# Editing a nanobody against a Saccharothrix carrier domain

A tryptophan on a surface loop is the landmark of this site on a carrier domain-containing protein from Saccharothrix. Beside it runs a helix that presents an aspartate and then a stretch of mostly small residues. The binder is a 122-residue nanobody. All structures here are computed, and each verdict reflects a prediction about the interface, with no affinity measured.

Target sequence: MSSAKAVVGSILTGEFRIRPEDMKPGATLADLNIDSLTVVELIEAVGQELGVRISEHEVTQWHTIPDLVATVEAKLAQRSAEPGR

Starting nanobody: QVQLQESGGGLVQPGGSLRLSCSASGSISRIYSMGWYRQALGKQRELVANIDDDGDAYYIDSVKGRFTISRDNAKNMVYLQMNSLKPEDTAVYFCNANVFLADDRGTASFYWGQGTQVTVSS

Predicted starting complex, target first:
């Protein structure tokens, strides 16, 4: 839970160089100038850091940052629930 | 498979009011958030309002104080009460939901309605 939010925030501000003042609660990824190609790069970076796979149809440039965090948390919960791993 | 269906759009005079409704149906385990986006002719789609499953709402600055979003979790409904409408509010309004699917073992997906036209004109 908290690690998903922290990782998403760190990647946005670090690797994608989003200014913290632009990360308003209702900002969509499009508002942050993250287009559909950049969304793919974003979810690949997040997925690599957290060890989960996020498909490009699961995140769009119209997600708010809370929407993105919620999607990542769902993927992490799925990974933790896998039997025999 | 999730379907979102909007209603409540129409033609209204400046200063008037409309109430938009949206129902979500299908194989839904949980809805993390519901919201309204709008797209005016020749413009990019923009968030208008969003409400999470705890009832915390966000509005863009241009609609604060005029629009109210609310949600009925038991019925998977979201509403947008739009008061003091202005010509610049003219757009197609899209319902949106971030959904965790029933029978899917981990997909959270973003779903859209087909849109409902709101026209504010004298």
């Amino acid at each position: 839970m908290s690690s998903a939010k922290a990782v998403v925030g760190s990647i946005l501000t670090g690797e994608f160089r989003i200014r913290p003042e632009d990360m308003k609660p209702g900002a969509t990824l499009a508002d942050l100038n993250i287009d559909s190609l950049t969304v793919v790069e974003l979810i690949e970076a997040v997925g690599q850091e957290l060890g989960v796979r996020i498909s490009e149809h699961e995140v769009t440039q119209w997600h708010t940052i809370p929407d993105l965090v919620a999607t990542v948390e769902a993927k992490l919960a799925q990974r933790s629930a896998e039997p025999g791993r | 498979q999730v379907q979102l269906q909007e209603s409540g759009g129409g033609l209204v005079q400046p200063g008037g009011s409309l109430r938009l409704s949206c129902s979500a149906s299908g194989s839904i385990s949980r809805i993390y958030s519901m919201g309204w986006y709008r797209q005016a002719l020749g413009k990019q789609r923009e968030l208008v309002a969003n409400i999470d499953d705890d009832g915390d709402a966000y509005y863009i600055d241009s609609v604060k104080g005029r629009f109210t979003i609310s949600r009925d979790n038991a019925k998977n409904m979201v509403y947008l009460q739009m008061n003091s409408l202005k010509p610049e509010d003219t757009a197609v309004y899209f319902c949106n939901a971030n959904v965790f699917l029933a029978d899917d073992r981990g997909t959270a997906s973003f779903y859209w309605g087909q849109g409902t036209q709101v026209t504010v004109s004298s």

Numbering is sequential along each chain and follows no antibody scheme. In the starting model, the nanobody's framework residues Y37, R45 and W112 gather around that tryptophan, target W62, while CDR1 and CDR3 follow the helix from target D67 to Q78. Each mutant is compared with the parent sequence, meaning the best design so far. All edits are in the nanobody.

## Y32A

Y32A ranks far lower than the parent sequence. In CDR1, the tyrosine rests against target A70, and without it the nanobody has no reliable placement. A small target residue leaves room for a broad ring to lie on the helix, and alanine is probably too short to cover that surface.

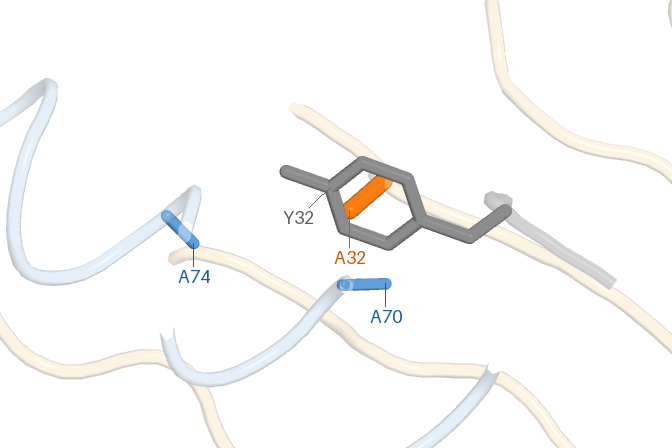
Y32A beside target A70 and A74, with the old side chain in gray, the new one in orange and target residues in blue. Throughout, dashed lines are the polar contacts of just the one model drawn; some don't hold up in repeat predictions, and the text doesn't count them.

## G106K

The predicted effect of G106K is strongly negative. This CDR3 glycine only grazes target K75 and Q78, yet the lysine mutant yields no convincing complex. A positive charge near K75 could be unwelcome, or the loop may need glycine's backbone freedom.

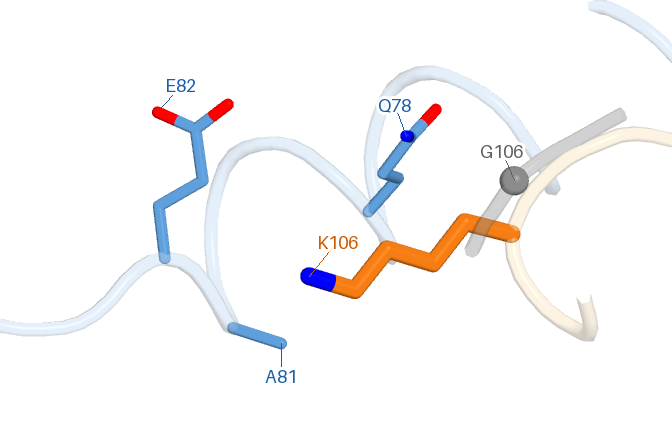
G106K laid onto the earlier design's pose, near target Q78, A81 and E82.

## G106D

G106D is also expected to hurt badly. Aspartate might in principle pair with target K75, but the glycine's light contact gives way to an uncertain docking. With both charges disfavored, the likelier problem is having a side chain here at all.

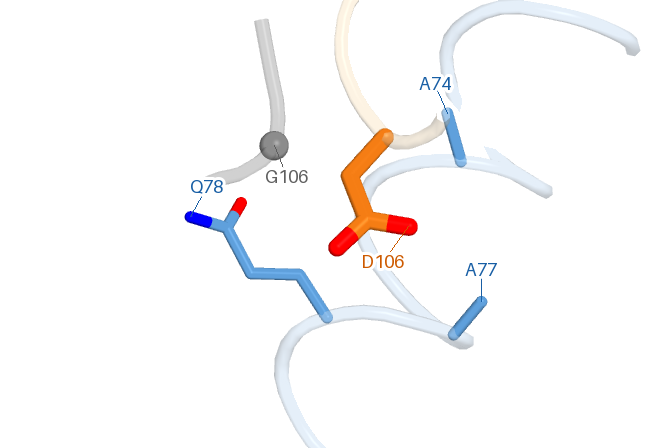
G106D near target A74, A77 and Q78.

## Y58S

With Y58S, the design ranks much lower. The CDR2 tyrosine lies over target P25 and G26, and the serine mutant has no dependable binding mode. Proline and glycine offer an exposed surface that suits an aromatic ring, and serine presumably leaves it uncovered.

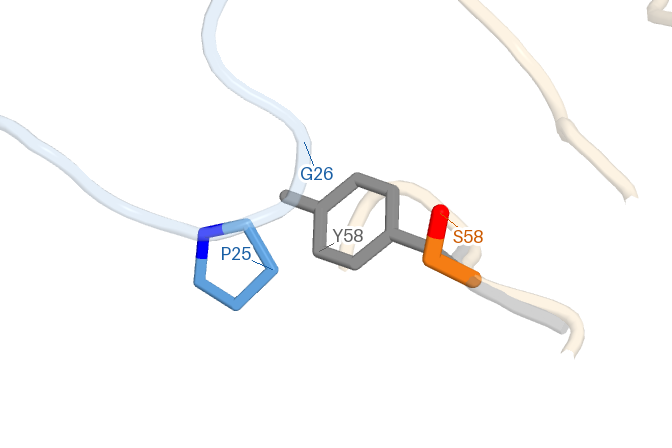
Y58S with target P25 and G26.

## S33Q

S33Q is predicted to be very harmful. The CDR1 serine forms a hydrogen bond with target D67, whereas the mutant cannot be placed with confidence. Glutamine can donate hydrogen bonds too, but its longer side chain may overshoot a partner that sits so close.

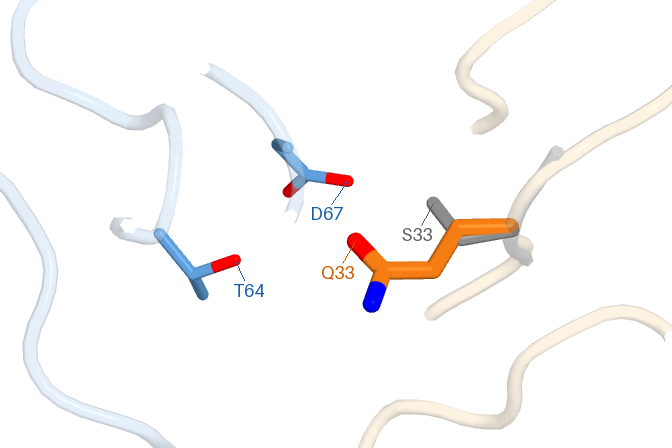
S33Q laid onto the earlier design's pose, near target T64 and D67.

## F110L

F110L has a large negative predicted effect. This CDR3 phenylalanine nestles against target W62, H63 and D67, where the loop meets the helix. Leucine keeps the hydrophobic character but no well-defined complex survives, which suggests that the ring's size and flat face matter.

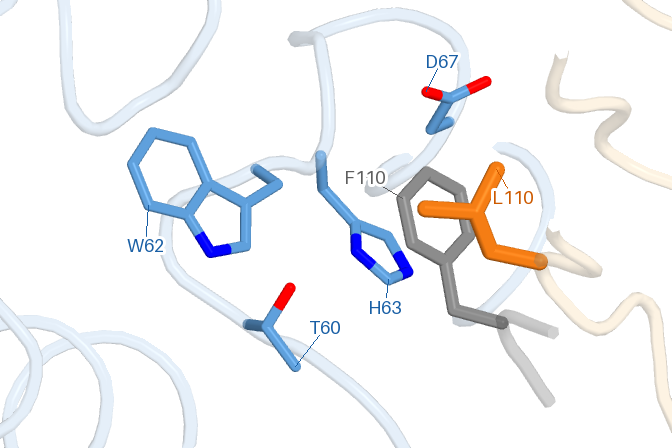
F110L among target T60, W62, H63 and D67.

## F110I

The F110I mutant likewise ranks far below the parent sequence, and its placement is just as uncertain. Neither aliphatic shape replaces the phenylalanine, strengthening the inference that target W62 and H63 are best met by another ring.

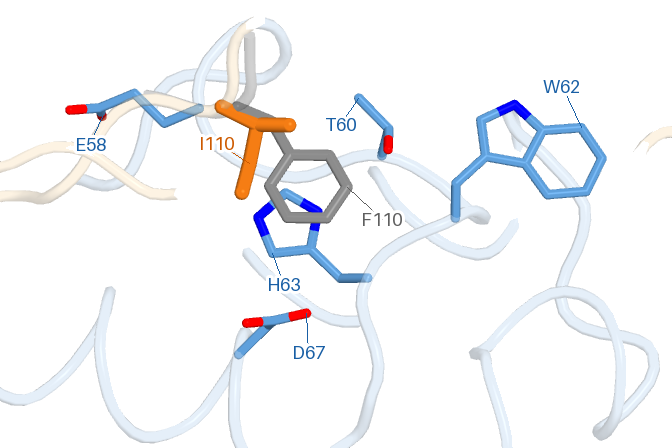
F110I laid onto the earlier design's pose, among target E58, T60, W62, H63 and D67.

## N98P

N98P is expected to hurt severely. The asparagine, at the base of CDR3, makes a hydrogen bond to the backbone of target D67, and with proline the docking becomes unreliable. Proline cannot donate that bond, and it also constrains the nanobody's own backbone, so either could contribute.

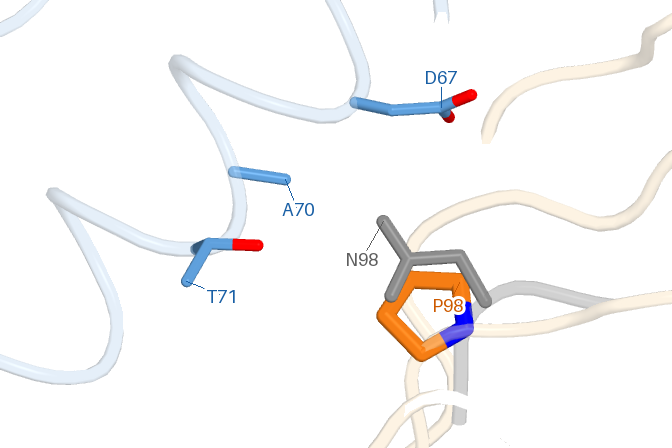
N98P facing target D67, A70 and T71.

## N98L

N98L ranks higher and becomes the parent sequence. Leucine trades the hydrogen bond for nonpolar contact with target D67, so that bond is evidently dispensable. It branches at the same carbon as asparagine and may fill a similar space without the cost of stripping water from an amide. Further along CDR3, the backbone hydrogen bond from R105 to target Q78 is lost, but the design comes out ahead regardless.

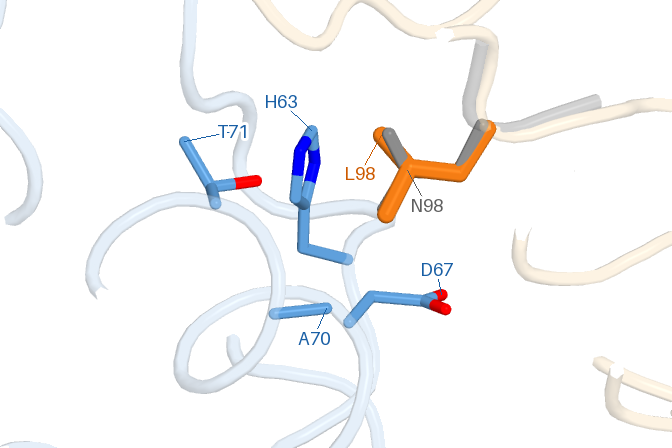
N98L facing target H63, D67, A70 and T71.

## G106D, revisited

Now alongside L98, G106D is predicted to be harmful, though less drastically than before. The glycine brushes target E58, A74, K75 and Q78, while the aspartate settles against Q78 and makes no salt bridge to K75. The firmer contact apparently fails to repay the loss of glycine's compactness or flexibility.

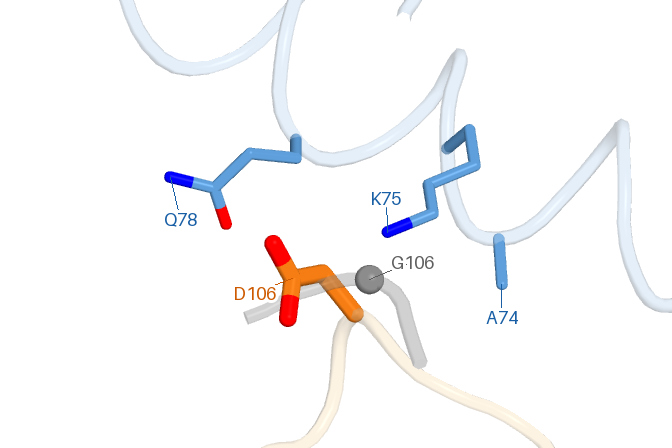
G106D beside target A74, K75 and Q78.

## L98I

For L98I, the predicted effect is sharply negative. Leucine sits against target D67, but its isomer leaves the complex poorly defined. Isoleucine branches right next to the backbone, so shape seems to matter here beyond hydrophobicity.

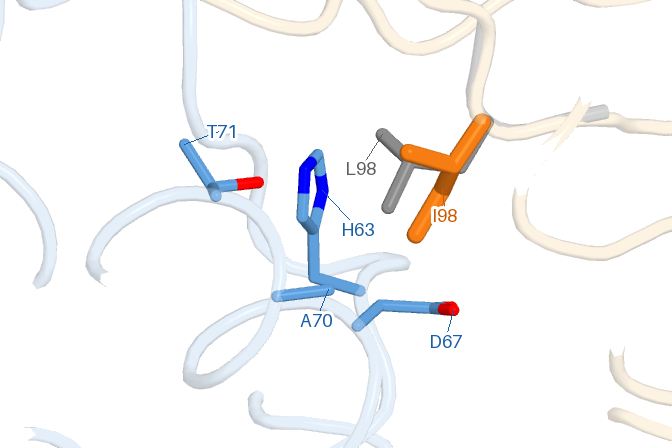
L98I laid onto the earlier design's pose, near target H63, D67, A70 and T71.

## F100L

F100L is predicted to be helpful, and it joins N98L in the parent sequence. The CDR3 phenylalanine leans on target A74, whereas leucine makes no consistent contact with the target. Meanwhile, the backbone hydrogen bond from R105 to target Q78 returns. The smaller side chain may let the loop settle better along the helix, although the contacts do not establish this.

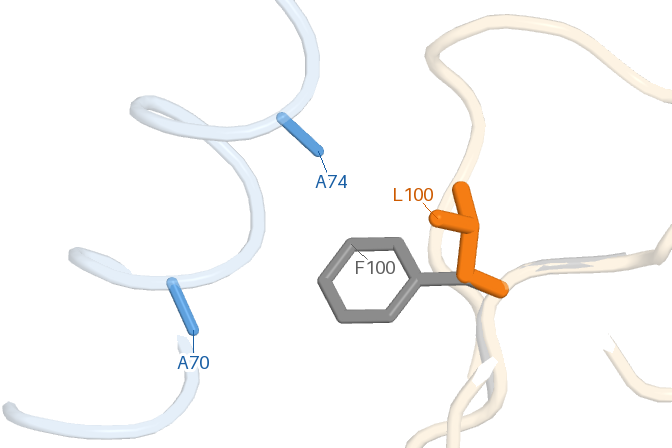
F100L near target A70 and A74.

## L98V

L98V drops the design far lower in the ranking. Where leucine reaches target D67, valine gives no trustworthy arrangement of the two chains. It shares isoleucine's early branch and is shorter as well, so it probably fills the space poorly.

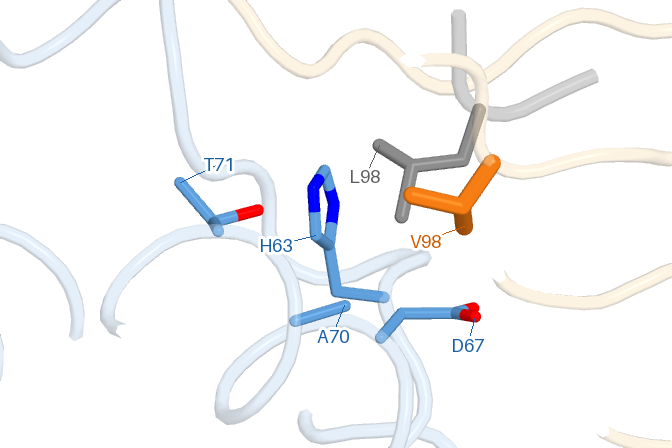
L98V facing target H63, D67, A70 and T71.

## S33A

S33A is expected to hurt a great deal. The edit removes just the hydroxyl that bonds to target D67, and the modelled docking becomes doubtful. Taken with S33Q, this suggests that the position needs both a hydrogen-bond donor and a short reach.

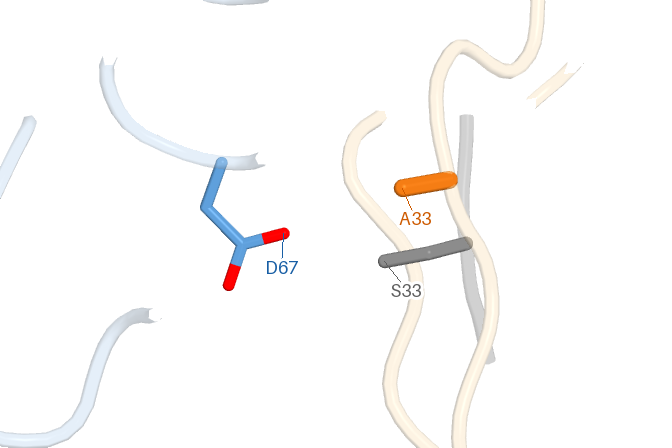
S33A next to target D67.

## L98D

The prediction for L98D is strongly negative. Aspartate has roughly leucine's outline, but replaces a nonpolar contact on target D67 with a like charge, and no credible complex emerges. Repulsion and the cost of burying a carboxylate are plausible reasons, especially since neutral asparagine is tolerated here.

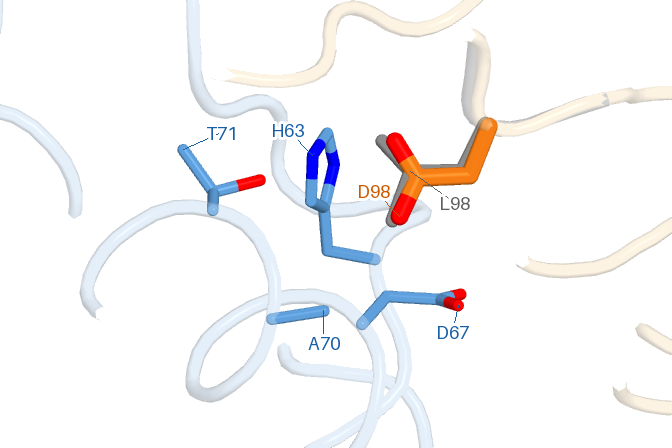
L98D laid onto the earlier design's pose, near target H63, D67, A70 and T71.

## G106S

G106S ranks below the parent sequence. Glycine lightly meets target A74, K75 and Q78, while serine retains only a faint touch on Q78. Even a small, neutral side chain is disfavored, consistent with a loop that needs glycine to turn or to approach the helix closely.

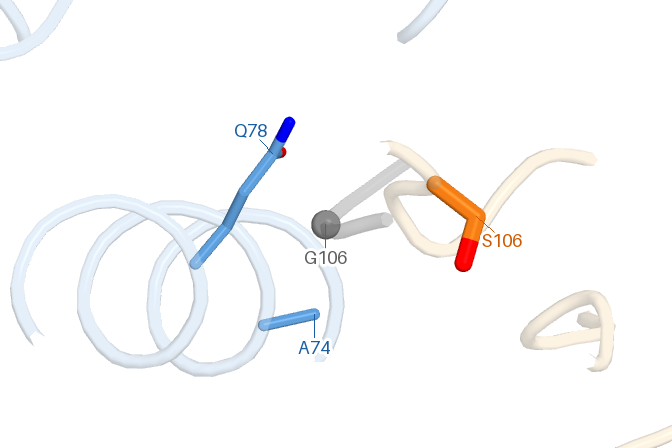
G106S beside target A74 and Q78.

## N50D

N50D is predicted to be highly harmful. This CDR2 asparagine has only marginal contact with target D67, yet the mutant loses any clear binding mode. The edit hardly changes size, so the likely trouble is a second carboxylate close to D67, echoing L98D.

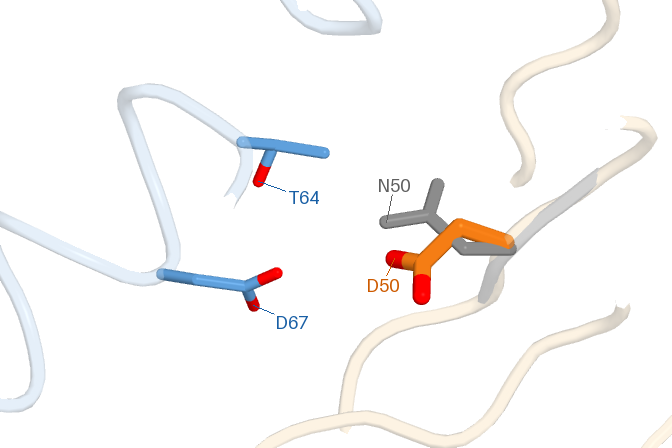
N50D laid onto the earlier design's pose, near target T64 and D67.

## L98F

With L98F, the design ranks far lower. Leucine's contact with target D67 gives way to an unsettled docking, presumably because the ring is too bulky. Of the residues tried here, only asparagine and leucine, both neutral and similar in shape, support a well-defined complex.

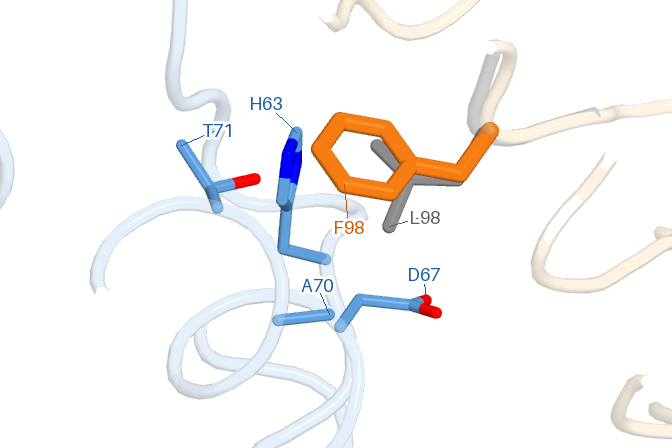
L98F laid onto the earlier design's pose, near target H63, D67, A70 and T71.

## R105P

The predicted effect of R105P is positive, and the edit is carried forward. The CDR3 arginine's hydrogen bond to target Q78 runs through its backbone, so its long, charged side chain may add little. Proline gives up that bond and rests against Q78 instead. Its ring may also stiffen the loop in a shape that suits the helix.

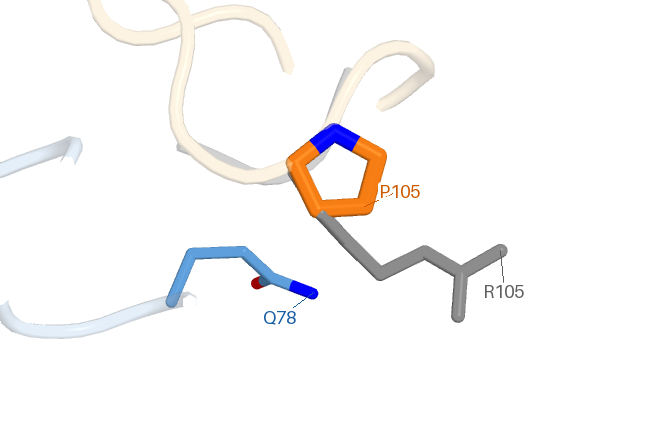
R105P beside target Q78.

## The resulting design

The best design overall carries N98L, F100L and R105P, all in CDR3. It ranks far higher than the starting nanobody, and its interface is predicted with confidence.

Final sequence: QVQLQESGGGLVQPGGSLRLSCSASGSISRIYSMGWYRQALGKQRELVANIDDDGDAYYIDSVKGRFTISRDNAKNMVYLQMNSLKPEDTAVYFCNALVLLADDPGTASFYWGQGTQVTVSS

In this model, nanobody T107 lies against target E58, the backbone of A108 forms a hydrogen bond with target T71, and Y37 presses on target W62 while still bonding to its backbone. These differences from the start cannot be assigned to any single edit.

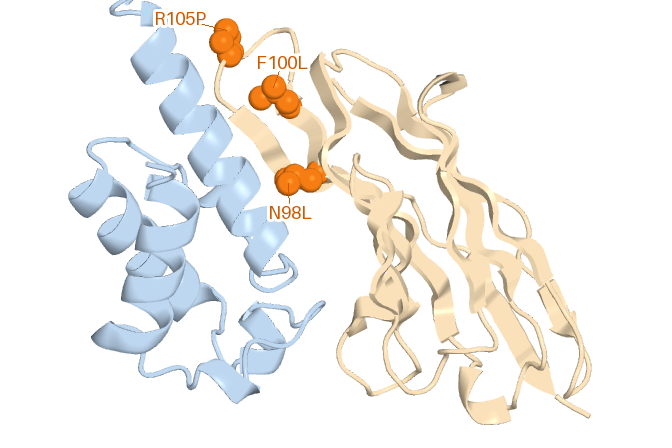
The whole final complex, with the target in pale blue, the nanobody in pale orange and the side chains that differ from the start as orange spheres.

## What this target wants from a binder

The predictions favor aromatic cover at separate points on the site: nanobody F110 against target W62 and H63, Y58 over target P25 and G26, and Y32 on target A70. Every smaller replacement tried at these positions is strongly disfavored. Framework Y37, R45 and W112 also surround target W62, and L47 meets target G26, though no edit tests their importance.

Around target D67, the predictions favor neutral side chains of just the right size. Nanobody position 33 prefers serine's short hydrogen-bond donor, position 50 prefers asparagine to aspartate, and position 98 does best with leucine. Avoid negative charge beside D67, and avoid proline, early branching or an aromatic ring at 98.

Toward target A74 and Q78, the shape of CDR3 appears to count for more than any individual contact. The predictions favor leucine over phenylalanine at nanobody position 100, proline over arginine at 105, and glycine at 106, where every side chain tried is expected to hurt.